# Nanobody variants against a Flavobacteriaceae 3'-5' exoribonuclease

Target, a 3'-5' exoribonuclease from Flavobacteriaceae: MNISFDLETLGNTHNAPIVQIGACKFENNGNITSTFSRTVIIEDLDNYNLTPDYSTINWWLKQDSEAIEQVFGEYSIKYSLKHALEDFKKWVGNDEFNIWSHASFDPPVLKNNLKAVGIEPFIHYRLFKDLRTLKELAGNPEVKREGKHHVAIDDAIYQAELISKCFKILNYSDRVSSAF

Starting nanobody, numbered sequentially: QVQLVESGGGSVQAGGSLRLSCAASGYTSDIHVMGWFRQAPGKEREGVAALSSIIKKTYYADSVKGRFTVSLDNAKNTVYLQMNSLKPEDTALYYCAADLIQYEDPLVEENYDYWGQGTQVTVSA

Computed backbone of the complex, before any changes:
Amino acid sequence: MNISFDLETLGNTHNAPIVQIGACKFENNGNITSTFSRTVIIEDLDNYNLTPDYSTINWWLKQDSEAIEQVFGEYSIKYSLKHALEDFKKWVGNDEFNIWSHASFDPPVLKNNLKAVGIEPFIHYRLFKDLRTLKELAGNPEVKREGKHHVAIDDAIYQAELISKCFKILNYSDRVSSAF
Amino acid sequence: QVQLVESGGGSVQAGGSLRLSCAASGYTSDIHVMGWFRQAPGKEREGVAALSSIIKKTYYADSVKGRFTVSLDNAKNTVYLQMNSLKPEDTALYYCAADLIQYEDPLVEENYDYWGQGTQVTVSA
Repeated sequence: MNISFDLETLGNTHNAPIVQIGACKFENNGNITSTFSRTVIIEDLDNYNLTPDYSTINWWLKQDSEAIEQVFGEYSIKYSLKHALEDFKKWVGNDEFNIWSHASFDPPVLKNNLKAVGIEPFIHYRLFKDLRTLKELAGNPEVKREGKHHVAIDDAIYQAELISKCFKILNYSDRVSSAF
Repeated sequence: QVQLVESGGGSVQAGGSLRLSCAASGYTSDIHVMGWFRQAPGKEREGVAALSSIIKKTYYADSVKGRFTVSLDNAKNTVYLQMNSLKPEDTALYYCAADLIQYEDPLVEENYDYWGQGTQVTVSA
């Protein structure tokens, strides 16, 4: 079982506040079995010791209007940061999984946001896998982008498709043969 | 915040067909899954069919496979349940449901936060 997750944030450090969580569960063959999305009430972020930055905010102002609308617009249902992270924990569950992301950024940001709202980290650090490393090992394959850039659930689904293609190229499951 | 309105219920003889509609309004871009549930008199509500708008998969209870088809009109944010070869056992109040999270089994009513008021389907022998 695999999880792909993506965070949209108001900062470029590991203490950045999360504004959107997107994730999906998928099998090695690319079959997606579950999906998760939560958008955060931005005013709630003032309650926590998290650090937005102006360069990231300026970057958002330059993005596609549909992405801005889905992440920041009034037509998306929004949750407190704590409630969104509690729902993510419940959705992740207790099953065995590997969890894929941009591992130099998303896992540390998740950990700091969990700490800020008082939730104990619930994913063992060995379960975090880096999609950039996997992509490079598989020869940088391309996957058709069908969702919106910088909308967390769409990015998480794109990542799952990319990871599944990398697994196929690398013959991932077949190389763990017990023939020896 | 998400509002669901069912229509298309009614009375039909066994072997007949009906098409139910569920129009979603409000924060519809956040919906991951829409489902149909039903409750017959004296019975618990059960999942009938569901459609994921995000991963574009359909799900059916065993009792309706091959007879019912769920579909989505994205432009109208409307999900349909085409019910063919109807049986008296299909008589129930049919509910539309929606959720912003899709769990692995979309036929479980506890996984849905948004519900319509229901539309009656009556199948006479």

All structures and binding effects described here were computational predictions, not measurements.

## Contacts across the three CDRs

The first candidate carried L100Q in CDR3, where the leucine had packed against target I77. Given this mutation, the nanobody was expected to bind better than the starting design, and it became the parent for further mutations. Q100 retained the I77 contact and added a hydrogen bond to target R38, suggesting that a polar tip suited this partly charged site.

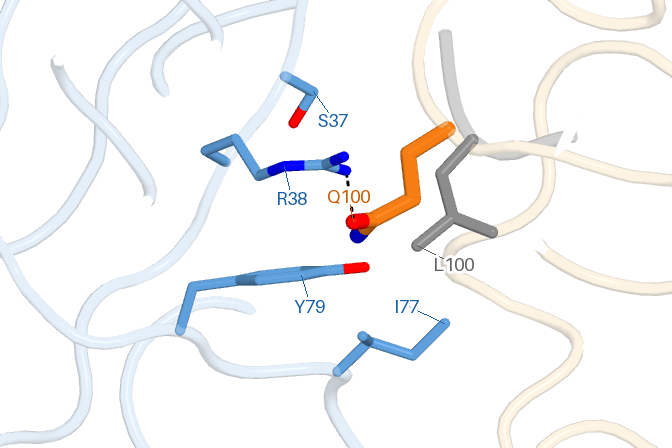
L100Q near target R38 and I77, with the old side chain gray, the new one orange and target residues blue. Here and below, any dashes link polar atoms that lie close in one sampled model; some don't hold up in repeat predictions, and the text doesn't count them.

Y27S/Q100I replaced a CDR1 tyrosine lying against target Y75 and I77, along with the glutamine bonded to target R38. On assessment, the candidate was predicted to underperform the parent severely. No reliable binding pose emerged. Losing the aromatic ring, the polar amide or both may have been responsible.

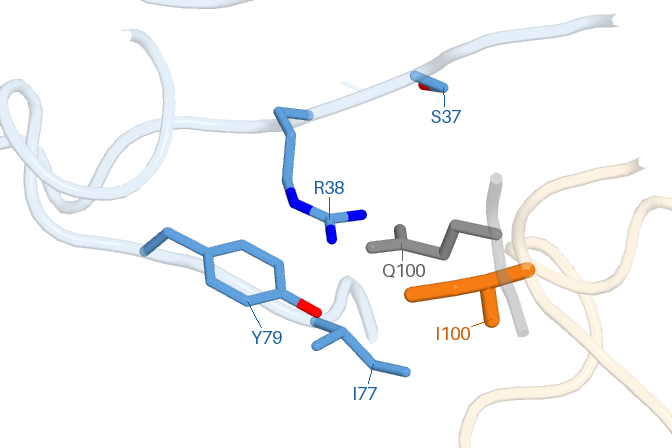
Q100I near target S37, R38, I77 and Y79.

I54F/I55L altered CDR2, where I54 had touched target T35, I153 and I157, and I55 had touched target I32. The pair left the nanobody a much weaker predicted binder. Its placement on the target was uncertain, perhaps because this patch required the shape of isoleucine as well as its hydrophobicity.

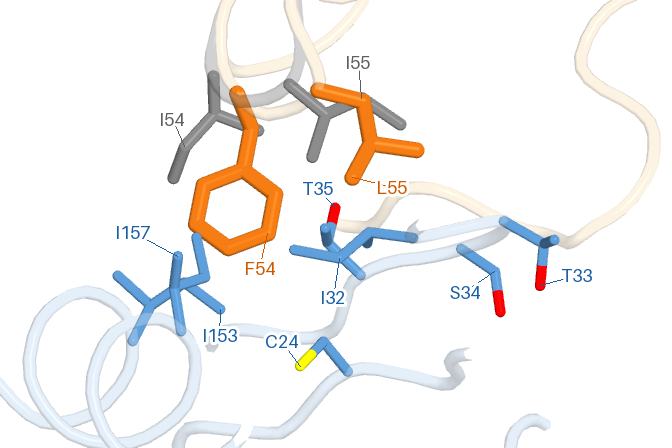
I54F/I55L overlaid on the parent's pose near target I32, T35, I153 and I157.

D105N/V108P changed two CDR3 residues that had no persistent target contact. Once both were in the sequence, predicted affinity was higher, and the candidate became the parent. Neither new residue made a lasting contact, although binder H32 recovered a hydrogen bond to target T35 that had disappeared with L100Q. Proline stiffening or charge removal might have favored the bound loop shape, but the contacts did not establish a cause.

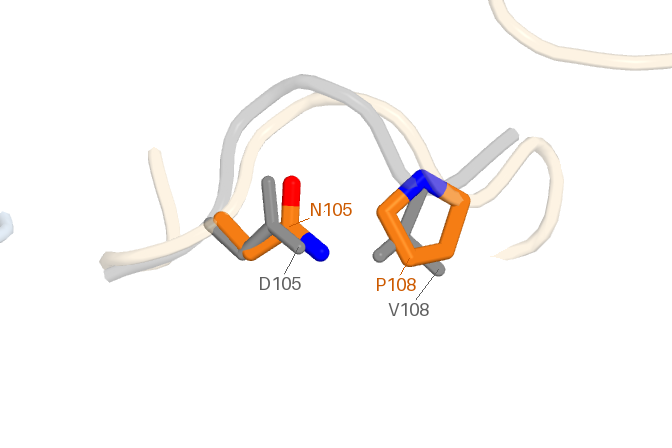
D105N/V108P, with no target residue close enough to be drawn.

## The CDR1 contact surface

Y27F/I31L changed the tyrosine, then resting on target Y75 and S76, and an isoleucine without a stable contact. With both mutations, the modelled complex was far more stable, and they were carried forward. F27 packed against target I77, which L31 only grazed. Binder T28 gained hydrogen bonds to target E69 and the Y75 backbone, while Q100 lost its bond to target R38. A reseating of CDR1 probably explained the gain, though neither mutation was tested alone.

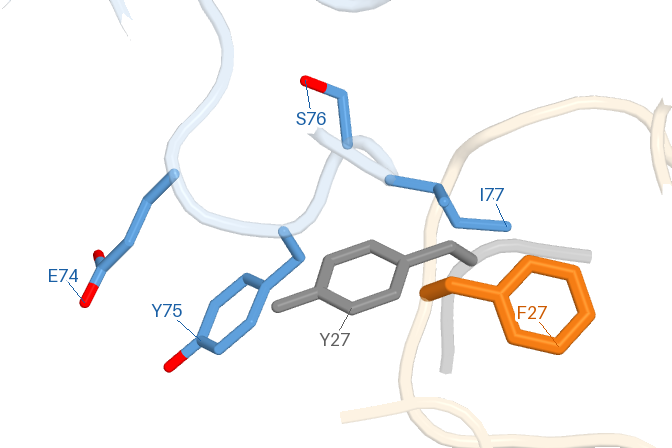
Y27F near target E74, Y75, S76 and I77.

T28F/D30Y replaced two polar residues. T28 had bonded to target E69 and the Y75 and S76 backbone, while D30 had formed a hydrogen bond with target Q70 and a salt bridge with K148. The candidate was expected to fall short of the parent. F28 found no consistent partner and Y30 merely packed on target Q70, suggesting that aromatic bulk could not replace the polar network.

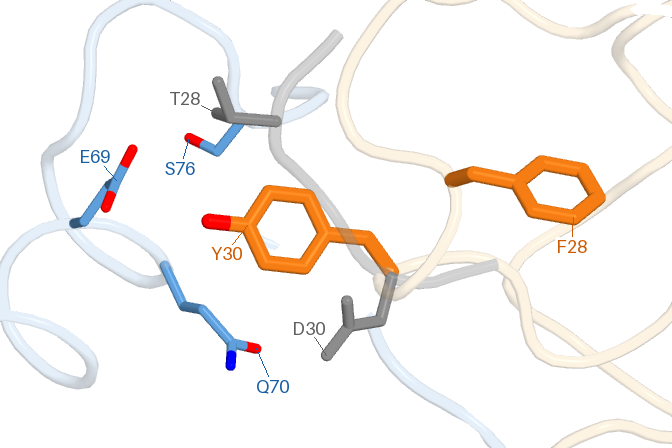
T28F/D30Y near target E69, Q70 and S76, with the parent overlaid on the new pose.

H32N replaced a histidine that had hydrogen-bonded to target T35 and packed against T35, F36, S37 and I153. The candidate performed far below the parent in the predictions. N32 only brushed target T35 and S37, and binder T28 lost its hydrogen bonds. This single mutation suggested that the ring both filled its site and helped position CDR1.

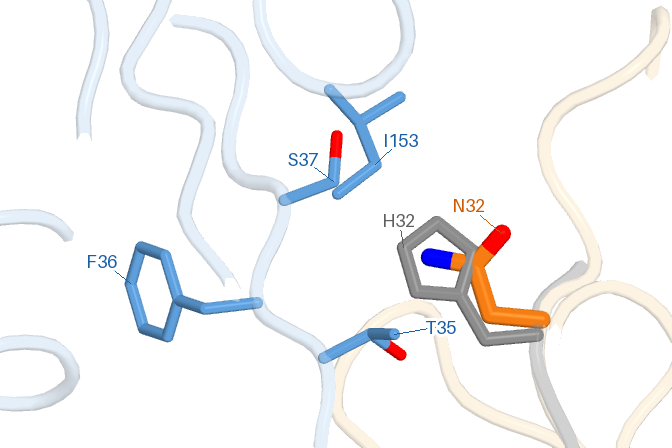
H32N near target T35, F36, S37 and I153.

## CDR3 and the flanking loops

D99Q/Q100D moved a negative charge one position along CDR3. D99 had formed a salt bridge with target R38, while Q100 had packed on target S37 and I77 and shared a backbone hydrogen bond with S37. The exchange produced a much weaker predicted binder. D100 took over the salt bridge and bonded to target Y79, but Q99 had no lasting contact and the S37 interactions vanished. The position of the charge apparently mattered.

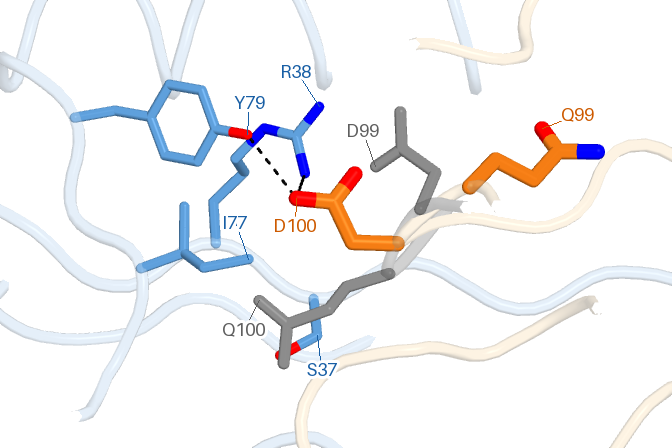
D99Q/Q100D near target S37, R38, I77 and Y79.

Y103K/Y114N removed two tyrosines. Y103 had rested on target W91, and Y114 had packed against target I77 and Y79, also hydrogen-bonding to the latter. With these substitutions, computed affinity was much lower. K103 scarcely reached target T33 and S34, and N114 scarcely reached I77, so lost aromatic packing was a likely cause.

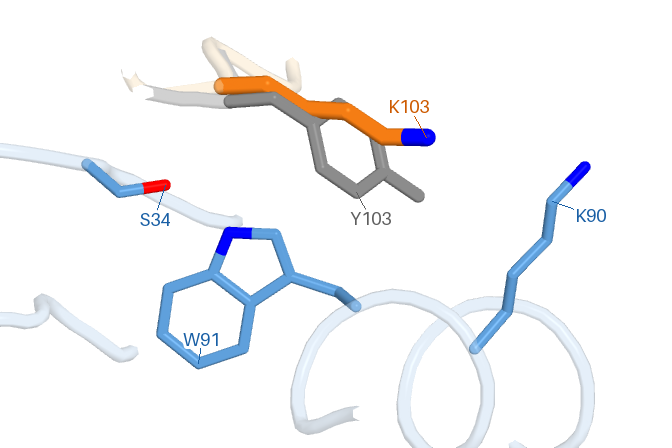
Y103K near target S34, K90 and W91.

D99Q/D113K replaced both aspartates that had formed salt bridges with target R38. D113 had also bonded to target Y79 and lain near the like-charged D87. The resulting complex was predicted to be far less stable, and no dependable pose was found. Removing both acids while placing lysine near the arginine plausibly turned attraction into repulsion.

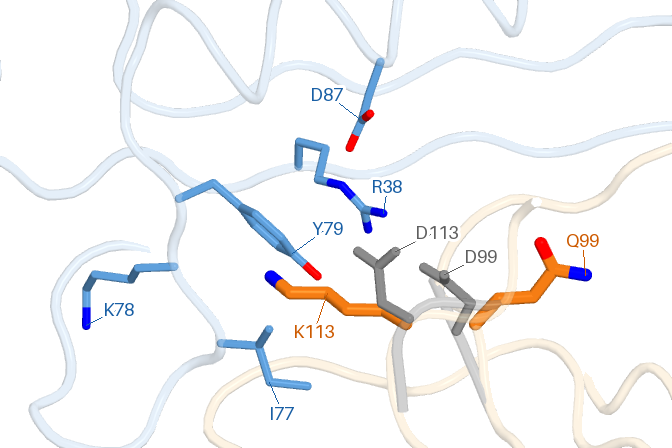
D99Q/D113K overlaid on the parent's pose near target R38, Y79 and D87.

I55S/D113M changed the same D113 together with an isoleucine packed against target I32, T33 and T35. This candidate was expected to bind far less well than the parent. S55 retained only marginal contact with target I32, and M113 packed on Y79 without the aspartate's polar bonds. Reduced CDR2 packing may have contributed, but the two effects were not separated.

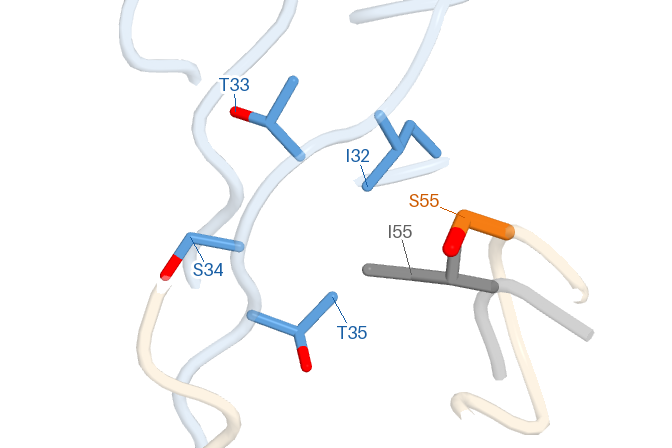
I55S near target I32, T33, S34 and T35.

I54W/E110D enlarged a residue touching target T35 and shortened one that grazed target K90. The candidate was computed to trail the parent by a wide margin. Yet W54 reached target T35, I153, D154 and I157, and D110 formed a backbone hydrogen bond to K90. Binder T28 lost its bond to target E69, so the bulky ring may have shifted the nanobody at the expense of CDR1.

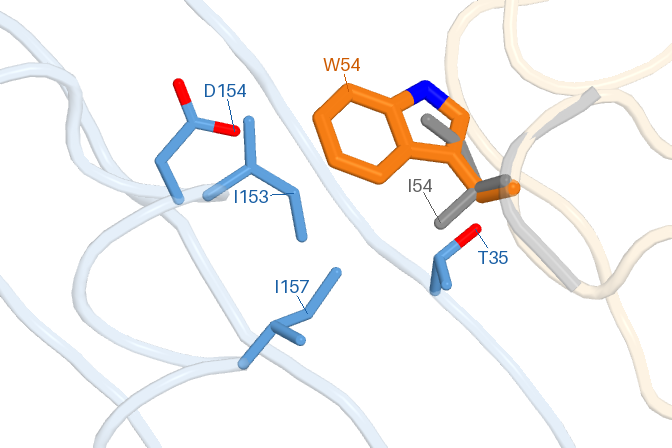
I54W near target T35, I153, D154 and I157.

I101L/Y114K altered an isoleucine nestled among target F36, R38, D87 and W91, and the tyrosine on target I77 and Y79. These mutations greatly weakened predicted binding. L101 kept its packing except on target D87, whereas K114 touched only I77, and several CDR1 hydrogen bonds disappeared. As with Y103K/Y114N, losing the ring at 114 was a plausible but unisolated cause.

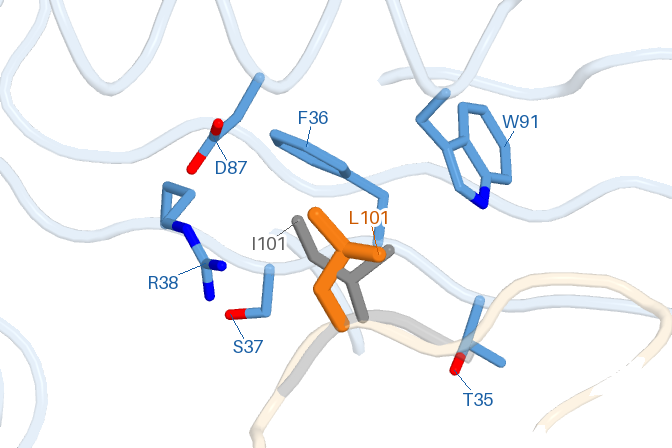
I101L near target F36, R38, D87 and W91.

G26Y/D113S changed a glycine at the edge of target Y75 and the aspartate bonded to target R38 and Y79. With both in place, predicted affinity was essentially unchanged, and the parent was retained. Y26 remained peripheral, and S113 barely reached target R38. The salt bridge from 113 thus appeared dispensable, perhaps because D99 remained and repulsion from target D87 was relieved.

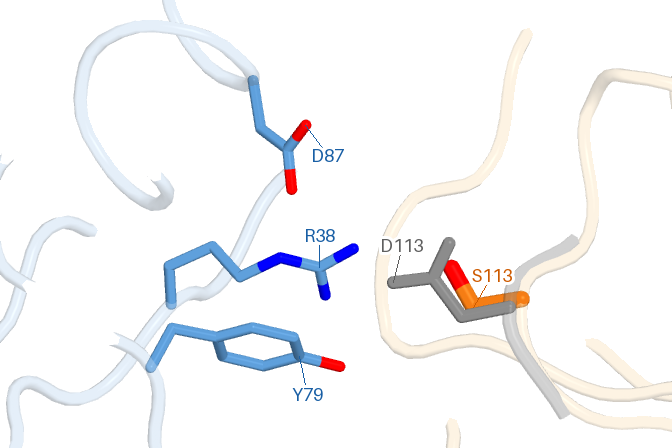
D113S near target R38, Y79 and D87.

I54L/I101K changed the isoleucine on target T35 and the one among target F36, R38, D87 and W91. The modelled complex was much less stable, with no trustworthy pose. A lysine charge between aromatic rings and beside an arginine was probably unfavorable, although I54L could also have contributed.

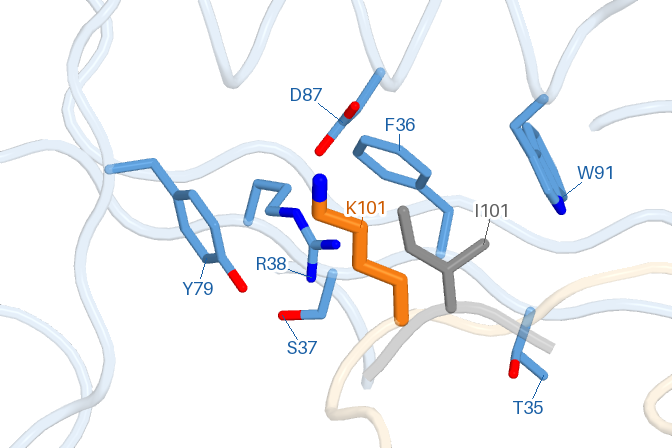
I101K overlaid on the parent's pose near target F36, R38, D87 and W91.

## The interface as a whole

The best design carried Y27F/I31L/L100Q/D105N/V108P and was predicted to bind far better than the starting nanobody, with a confidently modelled interface.

Final sequence: QVQLVESGGGSVQAGGSLRLSCAASGFTSDLHVMGWFRQAPGKEREGVAALSSIIKKTYYADSVKGRFTVSLDNAKNTVYLQMNSLKPEDTALYYCAADQIQYENPLPEENYDYWGQGTQVTVSA

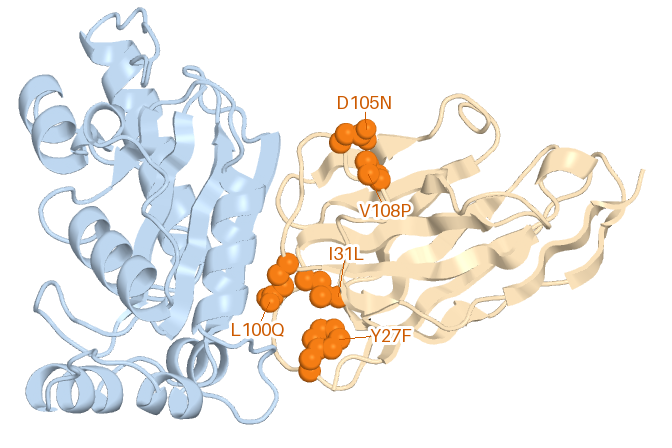
The final complex, with the target pale blue, the nanobody pale orange and mutated side chains as orange spheres.

The predictions favored a CDR1 with phenylalanine at 27 against target I77, and small polar residues at 28–30 to engage target E69, Q70, K148 and the backbone of 75–77. Histidine at 32, against target T35–S37, had direct support from a single mutation. In CDR3, they favored glutamine at 100 and backbone pairing from Q100 and Q102 to the target's S34–S37 strand.

Paired mutations suggested keeping an acid at 99 for target R38, isoleucine at 101 against target F36 and W91, and tyrosines at 103 and 114 against target W91 and Y79, respectively. They also pointed to isoleucines at 54 and 55 beside target T35 and I32, while serine appeared tolerated at 113. The predictions disfavored candidates with aromatic bulk at 28, 30 or 54, lysine near target R38, or small polar replacements for the packing rings.